Mutating an antibody Fv against a RusA family endodeoxyribonuclease

The target is a RusA family crossover junction endodeoxyribonuclease from Lactobacillales: MKYVFDIMPVPQGRPRFARRGKFTQTYDPPKSKKFKGELAELAREQLTERPFYAGKHVPIEVHLRFYIPLLKSFNKTKRDMALNGYLRPPTRPDIDNYLKGTLDGLNGIFWEDDGQIVEIQAGKHYSDNPRIEMEIKEIGYE

The starting Fv, with heavy (HC) and light (LC) chains each numbered sequentially, is: VH: EVQLVESGGGLVQPGGSLRLSCAASGFTVSEYSMHWVRQAPGKGLEWVGALFRFGTIHYNSNLKSRFTISRDTSKNTVYLQMNSLRAEDTAVYYCARSEWVGRSLILDYWGQGTLVTVSS VL: DIQMTQSPSSLSASVGDRVTITCRASESIRSYLSWYQQKPGKAPKLLIYNANTLQSGVPSRFSGSGSGTDFTLTISSLQPEDFATYYCKQDVRMSLTFGQGTKVEIK

Here is the predicted structure of the unmutated complex.
């Protein structure tokens, strides 16, 4: 099953800490929290008659593509190379932070628990149409 | 104070068309999912369709070829365009606001409804 | 589409009675069920969502239970303002579907 989320990819920000008596609580910075909420809504509204949903303990494979904006500093040649896929973003934010933010936002929508993900592929790309693309399938005995 | 006011109902002949409006105040329609639900006289509730916050539209599968949902954010208004109307489309038409609360989709605010009568 | 079947279709009860209404889904909807109250000539009002969570401003005499396919709305002590028609709704899949309704009348 393939899904397109027309949302600016946002990497997981560093967690913040607050003291509550003898407990330490962690919480997301505002940008990460907003992104996860909006991604969850965007994902849920795309559910149809036969939505993909992997029940408890079903192993799944997830493929993700993060499309991020071109840099302002790109000249025409770099812009064309970026849009054609010859130039990829080798800089921060790190792809693992994009993964964490997106998987947290989608948790419980297409699967019950992130622990079900036994294979994952991810790519970081430039685009003039920022978005997240996801492909998901069960890894069965067939 | 969230408020939804439907308008545009009335008497129409079979095969005719009608556009319903749902004017919202107290919130911005583009920040929520907006639904149409109808109720035939003496009958239960029937979901017509929804325009979701990020632009996805879902219709009742039995109605989708004849009905179109849209919005105009400058007027804070949602529309239901109904074409090829039939006698069985006679109902009170409600608009409702929804949002996701956790994994639940709730219809938390409803308008008063507008009556559509399809009769010769 | 997921079919929602309510039982009973109507009931008569006295003020102070415990009232129980059931809703059954044609397939599992987990906990994605809400209950609505509708009085004659009025729009429906949300009572309960996520099967058992009361909406803000709803009296505590209302409660919901169930998961999977079988759900229950309970009014622990019926009040005069509770005479109405009650609907369940699933929100796990489009098209959204309501039960046919249960009318609660004065005995």
């Amino acid at each position: 099953m393939k899904y397109v989320f027309d949302i600016m990819p946002v990497p997981q920000g560093r967690p913040r800490f607050a003291r509550r008596g003898k407990f330490t609580q962690t919480y997301d910075p505002p940008k990460s929290k907003k992104f996860k909420g909006e991604l969850a809504e965007l994902a849920r509204e795309q559910l149809t008659e036969r939505p993909f949903y992997a029940g408890k303990h079903v192993p799944i494979e997830v493929h993700l593509r993060f499309y991020i904006p071109l840099l302002k500093s790109f000249n025409k040649t770099k812009r064309d190379m970026a849009l054609n896929g010859y130039l990829r973003p080798p800089t921060r934010p790190d792809i693992d932070n994009y993964l964490k933010g997106t998987l947290d936002g989608l948790n419980g929508i297409f699967w019950e628990d992130d622990g079900q993900i036994v294979e994952i592929q991810a790519g970081k790309h430039y685009s003039d149409n920022p978005r997240i693309e996801m492909e998901i399938k069960e890894i069965g005995y067939e | 104070e969230v408020q939804l006011v439907e308008s545009g109902g009335g008497l129409v002949q079979p095969g005719g068309s009608l556009r319903l409006s749902c004017a919202a105040s107290g919130f911005t329609v583009s920040e929520y999912s907006m639904h149409w639900v109808r109720q035939a006289p003496g009958k239960g509730l029937e979901w017509v369709g929804a325009l979701f916050r990020f632009g996805t539209i879902h219709y009742n599968s039995n109605l989708k070829s004849r009905f179109t949902i849209s919005r105009d954010t400058s007027k804070n208004t949602v529309y239901l365009q109904m074409n090829s109307l039939r006698a069985e489309d006679t109902a009170v038409y409600y608009c409702a606001r929804s949002e996701w609360v956790g994994r639940s989709l709730i219809l938390d605010y409803w308008g008063q409804g507008t009556l559509v009568t399809v009769s010769s | 589409d997921i079919q929602m079947t309510q039982s009973p279709s109507s009931l008569s009860a006295s003020v102070g009675d415990r009232v129980t209404i059931t809703c059954r889904a044609s397939e599992s909807i987990r906990s994605y069920l809400s209950w609505y109250q509708q009085k004659p000539g009025k729009a429906p009002k949300l009572l309960i969502y996520n099967a058992n969570t009361l909406q803000s401003g709803v009296p505590s005499r209302f409660s919901g239970s169930g998961s999977g396919t079988d759900f229950t709305l309970t009014i622990s002590s019926l009040q005069p303002e509770d005479f109405a028609t009650y609907y369940c709704k699933q929100d796990v899949r489009m098209s959204l579907t309501f039960g046919q309704g249960t009318k609660v009348e004065i005995k």

All structures and outcomes here come from comparing computed models, and none has been measured.

Once HC arginine 53 to isoleucine and LC arginine 30 to tyrosine are introduced in round one, the Fv becomes a far weaker predicted binder. In the parent, HC Arg53 reaches from CDR-H2 to form salt bridges with target Glu38 and Glu41, while LC Arg30 in CDR-L1 has no steady contact. Isoleucine cannot pair with those carboxylates, a plausible cause, but the variant cannot be placed reliably on the target.

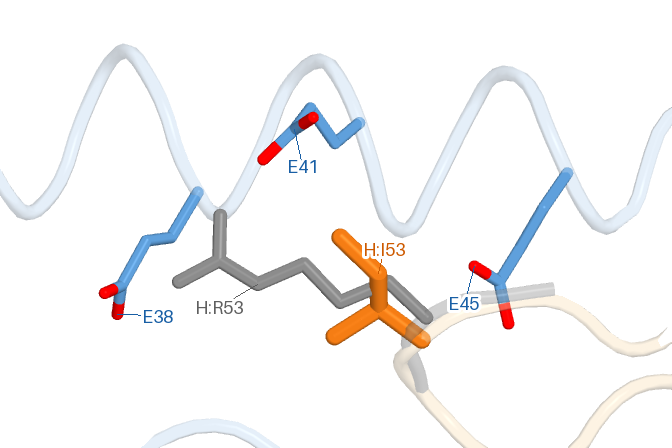
HC arginine 53 to isoleucine, overlaid on the parent's pose, with the old side chain gray, the new one orange, and target Glu38, Glu41 and Glu45 blue. Here and below, any dashes link polar atoms that lie close in one sampled model; some don't hold up in repeat predictions, and the text doesn't count them.

In round two, HC phenylalanine 54 to asparagine with HC threonine 56 to lysine is very harmful to predicted binding. Both sit in CDR-H2, where the ring lay against target Glu38, Glu41, Leu42 and Glu45, and the threonine hydrogen-bonded to Glu45. Asparagine offers much less packing surface, though the model is too uncertain to show new contacts.

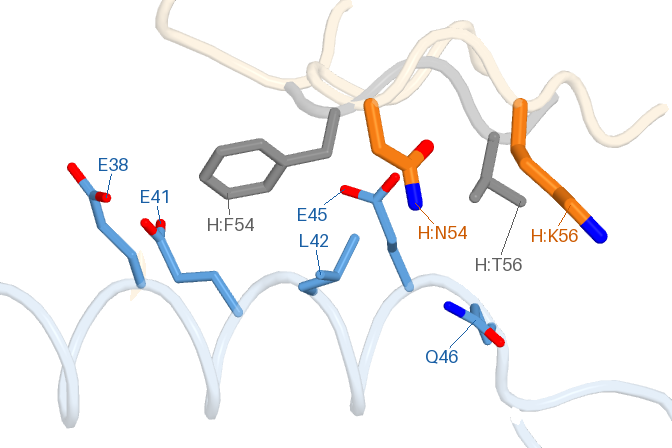
HC phenylalanine 54 to asparagine and threonine 56 to lysine, overlaid near target Leu42, Glu45 and Gln46.

Round three's HC phenylalanine 54 to lysine and HC glycine 102 to threonine render the Fv much less potent in modelled binding. No dependable pose emerges. The glycine, in CDR-H3, only grazed target Arg44, so I suspect the lost ring, although replacing glycine can also strain a loop.

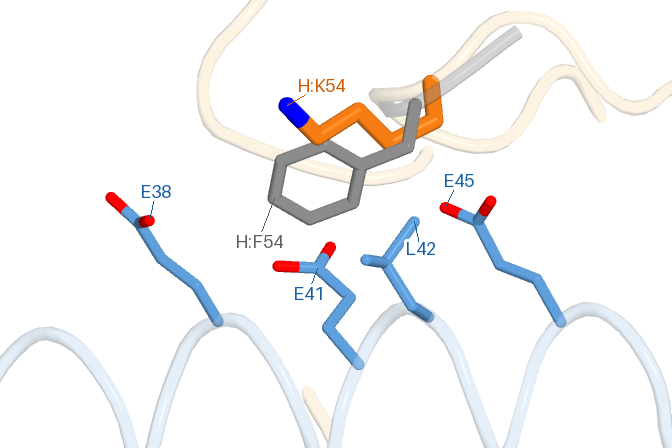
HC phenylalanine 54 to lysine beside target Glu38, Glu41, Leu42 and Glu45.

With HC arginine 53 to valine and HC tryptophan 100 to asparagine in place for round four, predicted binding is far weaker than the parent's. This removes both the salt-bridging charge and a CDR-H3 indole that rested on target Glu41 and Arg44. Either loss could matter, and the docking is unresolved.

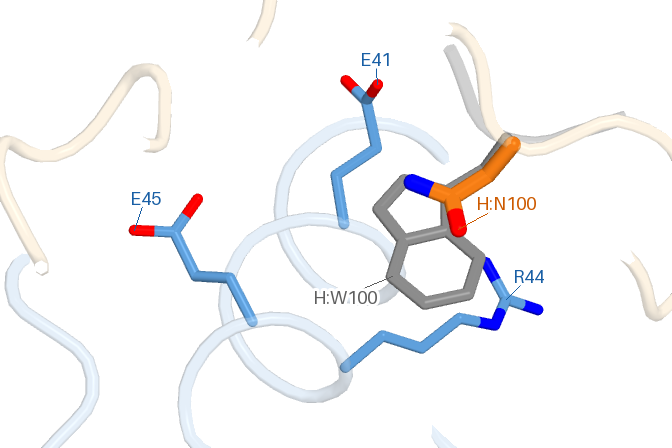
HC tryptophan 100 to asparagine, overlaid near target Glu41, Arg44 and Glu45.

Once round five brings in HC phenylalanine 54 to arginine and LC arginine 93 to glycine, the Fv is expected to bind far more weakly. Along with the ring goes a CDR-L3 side chain that leaned on target Glu49. An arginine among the target's glutamates sounds attractive, but this pair yields no convincing complex.

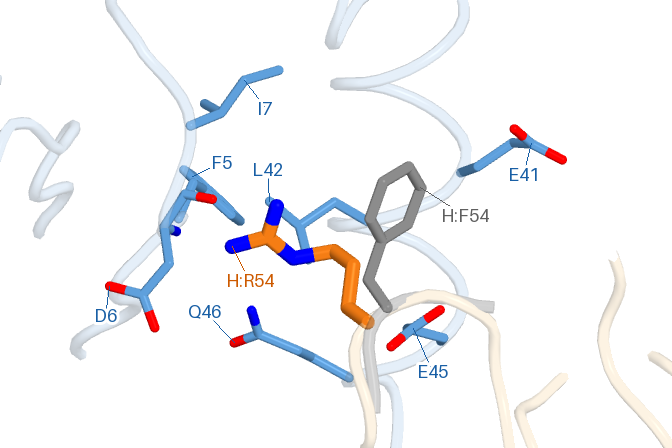
HC phenylalanine 54 to arginine, overlaid near target Glu41, Leu42 and Glu45.

For predicted binding, round six's HC phenylalanine 54 to isoleucine with HC glycine 102 to serine is very damaging. The pose is again uncertain. Hydrophobicity alone may not substitute for a flat ring against the target helix, but the glycine mutation clouds that reading.

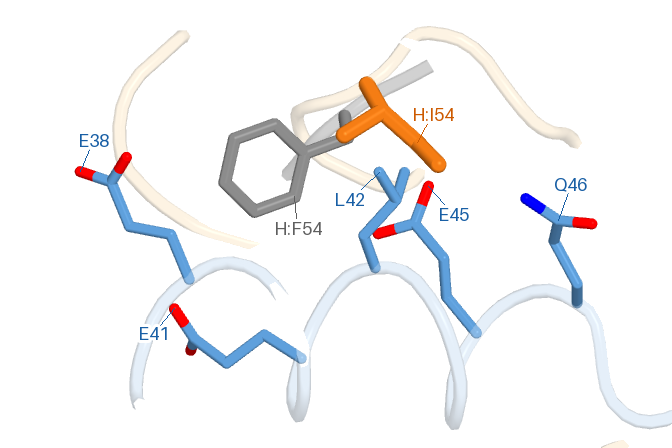
HC phenylalanine 54 to isoleucine, overlaid near target Glu38, Glu41, Leu42 and Glu45.

In round seven, HC phenylalanine 54 to arginine and HC arginine 103 to lysine render the Fv a less potent binder in the model. HC Arg54 forms salt bridges with target Glu41 and Glu45 and still touches Leu42. In CDR-H3, HC residue 103 trades packing on target Gly108 for hydrogen bonds to Arg44 and the Asn107 backbone. However, the pose shifts, and the backbones of HC Arg53, Gly55 and Thr56 let go of target Glu45, which may outweigh the gains.

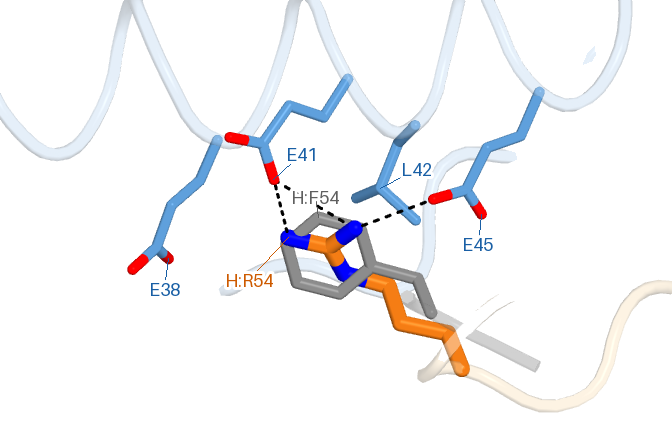
HC phenylalanine 54 to arginine among target Glu38, Glu41, Leu42 and Glu45.

With round eight's HC arginine 53 to alanine and HC threonine 56 to isoleucine, computed binding is much weaker than the parent's. The charge facing target Glu38 and Glu41 disappears, as does the hydroxyl that bonded to Glu45. There is no trustworthy pose to inspect, and the starting Fv remains the parent.

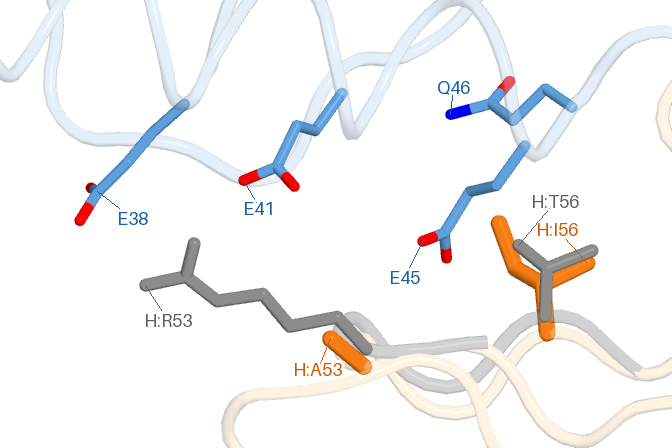
HC arginine 53 to alanine and threonine 56 to isoleucine, overlaid near target Glu38, Glu41 and Glu45.

Once HC threonine 56 to arginine and LC arginine 93 to tryptophan are introduced in round nine, the Fv becomes a tighter predicted binder. HC Arg56 loses threonine's side-chain bond to target Glu45 but keeps the backbone one, and reaches further to hydrogen-bond with Gln46. Where LC Arg93 touched target Glu49, the broad indole spreads over Leu47, Thr48, Arg50 and Pro51.

The pose shifts too: LC Glu27 pairs with target Arg50, LC Met94 bonds backbone to backbone with target Leu47, and HC Gly55 releases target Glu45. Better coverage of the target loop probably helps, though neither mutation is tested alone. Both carry forward.

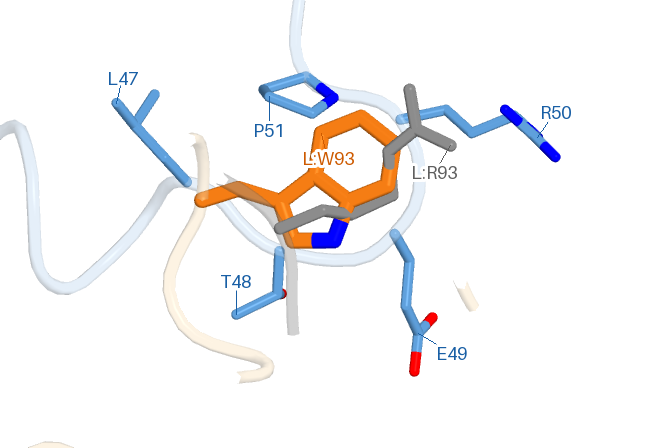
LC arginine 93 to tryptophan against the target loop from Leu47 to Pro51.

For modelled binding, round ten's HC tryptophan 100 to phenylalanine with HC leucine 105 to tryptophan is beneficial. HC Phe100 still rests on target Glu41 and Arg44 and adds Ala40. The leucine had no steady contact, whereas HC Trp105 lies against target Glu41, Arg44 and Glu45. Long charged side chains have aliphatic stems, which these CDR-H3 rings seem to cover well together. This variant becomes the parent.

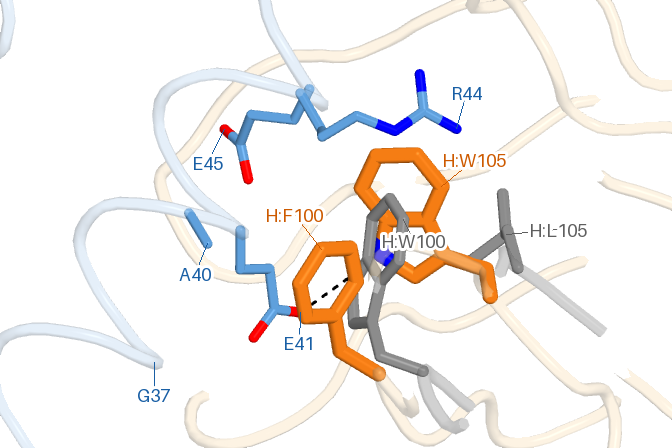
HC tryptophan 100 to phenylalanine and leucine 105 to tryptophan beside target Ala40, Glu41, Arg44 and Glu45.

In round eleven, HC arginine 53 to tyrosine and LC aspartate 91 to valine make the Fv far less potent in predicted binding. LC Asp91, in CDR-L3, held target Arg44 through a salt bridge and a backbone hydrogen bond. Both chains thus give up charge pairing, which may be why no reliable pose is found.

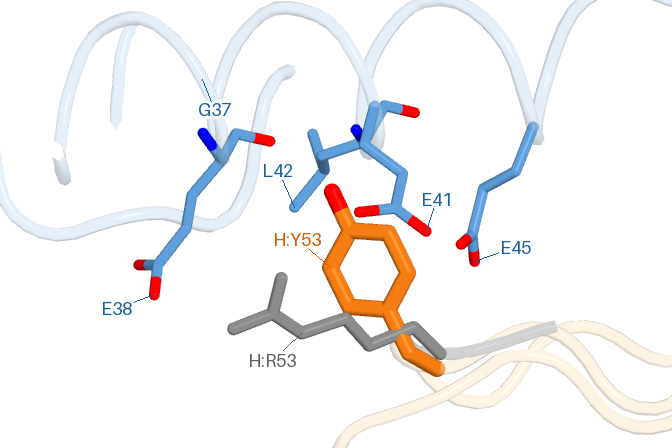
HC arginine 53 to tyrosine, overlaid near target Glu38, Glu41 and Glu45.

With HC phenylalanine 100 to isoleucine and HC arginine 103 to threonine in round twelve, predicted binding falls far below the parent's. HC Ile100 keeps target Glu41 and Arg44 but loses Ala40, while HC Thr103 retains the backbone bond to target Arg44. Small gains and losses occur elsewhere, but the contacts do not explain so large a drop.

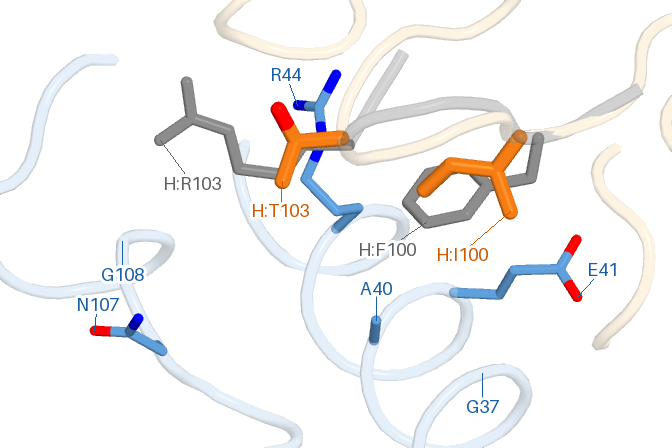
HC phenylalanine 100 to isoleucine and arginine 103 to threonine near target Ala40, Glu41, Arg44 and Gly108.

Once round thirteen introduces HC phenylalanine 54 to asparagine and LC valine 92 to leucine, the Fv becomes a weaker binder in the model. HC Asn54 touches only target Leu42, and its neighbour HC Arg53 loses target Glu38. LC Leu92, in CDR-L3, keeps valine's backbone bond to target Arg44, so the missing ring is the likelier cause.

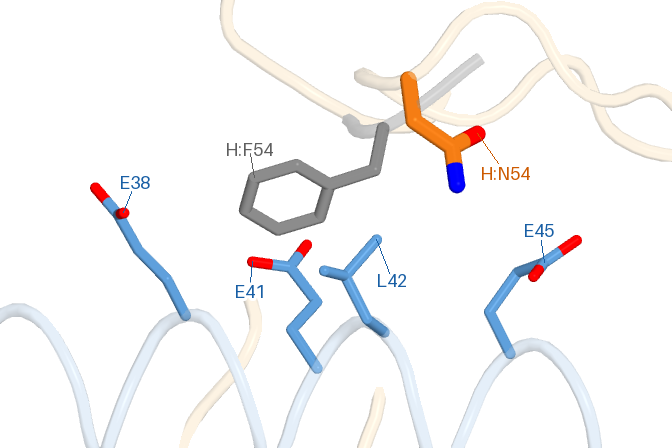
HC phenylalanine 54 to asparagine beside target Glu38, Glu41, Leu42 and Glu45.

In round fourteen, HC arginine 53 to threonine with HC histidine 58 to methionine is very harmful to computed binding. The threonine hydrogen-bonds to target Glu41 but cannot replace the salt bridges. Further along CDR-H2, methionine exchanges histidine's bond to the target Glu45 backbone for packing on Thr48, and HC Arg56 loses its bond to target Gln46. The loop's polar network appears to fray.

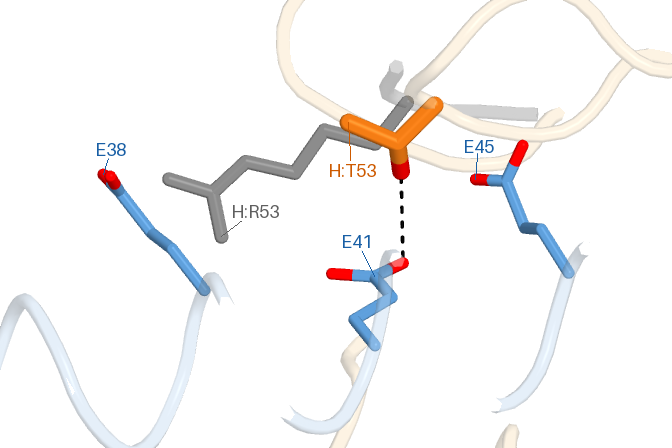
HC arginine 53 to threonine facing target Glu38, Glu41 and Glu45.

Round fifteen's HC arginine 103 to lysine and LC valine 92 to alanine render the Fv more potent in predicted binding. Both positions keep their backbone bonds to target Arg44. HC Lys103 additionally packs against target Ala40 and Ile109 and bonds to the backbones of Gly105 and Asn107, suggesting that its compact ammonium group suits those carbonyls. Lysine also appeared in round seven's weaker variant, where losing HC Phe54 may have masked a benefit, but its own effect is never isolated. Both mutations join the parent.

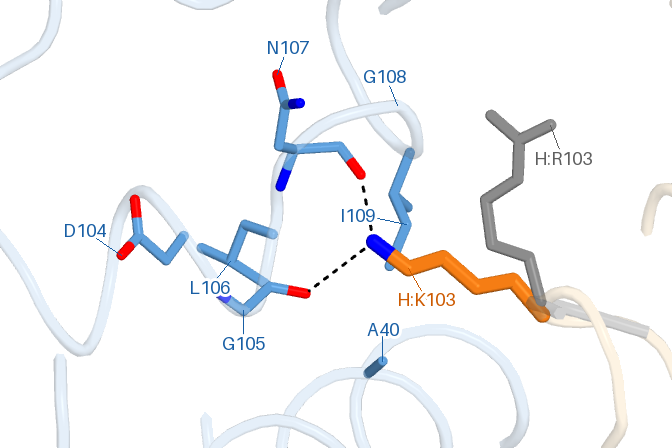
HC arginine 103 to lysine near target Ala40, Gly105, Asn107 and Ile109.

With HC arginine 53 to serine and HC serine 104 to methionine in round sixteen, binding is predicted to be far weaker than the parent's. HC Ser53 offers hydrogen bonds to target Glu41 and, through its backbone, Glu45, but no salt bridges. HC residue 104, in CDR-H3, only brushes target Arg44 either way, so suspicion again falls on the lost arginine.

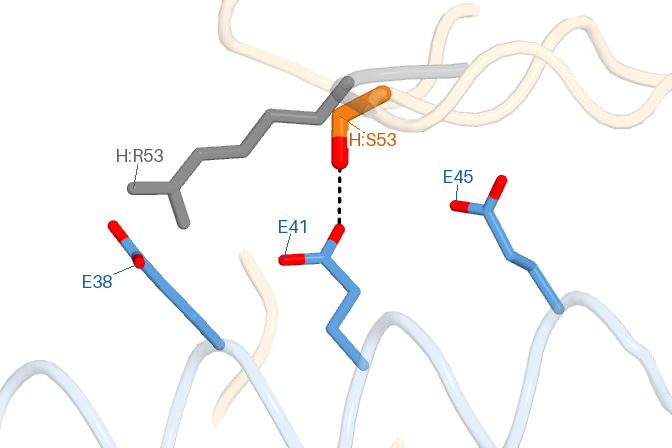
HC arginine 53 to serine facing target Glu38, Glu41 and Glu45.

The best design is round fifteen's, confidently docked and predicted to bind far better than the start. Its new residues are HC Arg56, Phe100, Lys103 and Trp105, and LC Ala92 and Trp93: VH: EVQLVESGGGLVQPGGSLRLSCAASGFTVSEYSMHWVRQAPGKGLEWVGALFRFGRIHYNSNLKSRFTISRDTSKNTVYLQMNSLRAEDTAVYYCARSEFVGKSWILDYWGQGTLVTVSS VL: DIQMTQSPSSLSASVGDRVTITCRASESIRSYLSWYQQKPGKAPKLLIYNANTLQSGVPSRFSGSGSGTDFTLTISSLQPEDFATYYCKQDAWMSLTFGQGTKVEIK

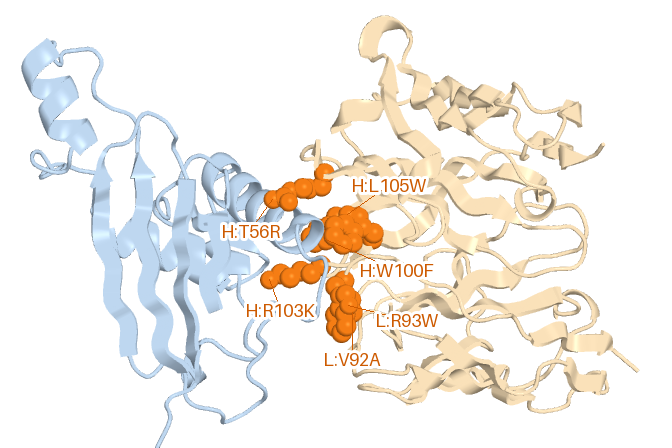
The final complex, with the target pale blue, the Fv pale orange and the mutated side chains as orange spheres.

The predictions favor a binder that meets the target helix from Glu38 to Glu45 with both complementary charge and aromatic surface. That means arginine at HC 53 for target Glu38 and Glu41, aspartate at LC 91 for target Arg44, and rings at HC 54, 100 and 105, with the CDR-H2 backbone and HC His58 holding target Glu45. Around this core, they favor a long hydrogen-bond donor at HC 56, a broad aromatic at LC 93 over target Leu47 to Pro51, and lysine at HC 103 for the target's loop carbonyls. These preferences are inferred from paired mutations. The clearest thing to avoid is replacing HC Arg53 or Phe54, since every variant that does so is predicted to bind worse, even one that gains new salt bridges.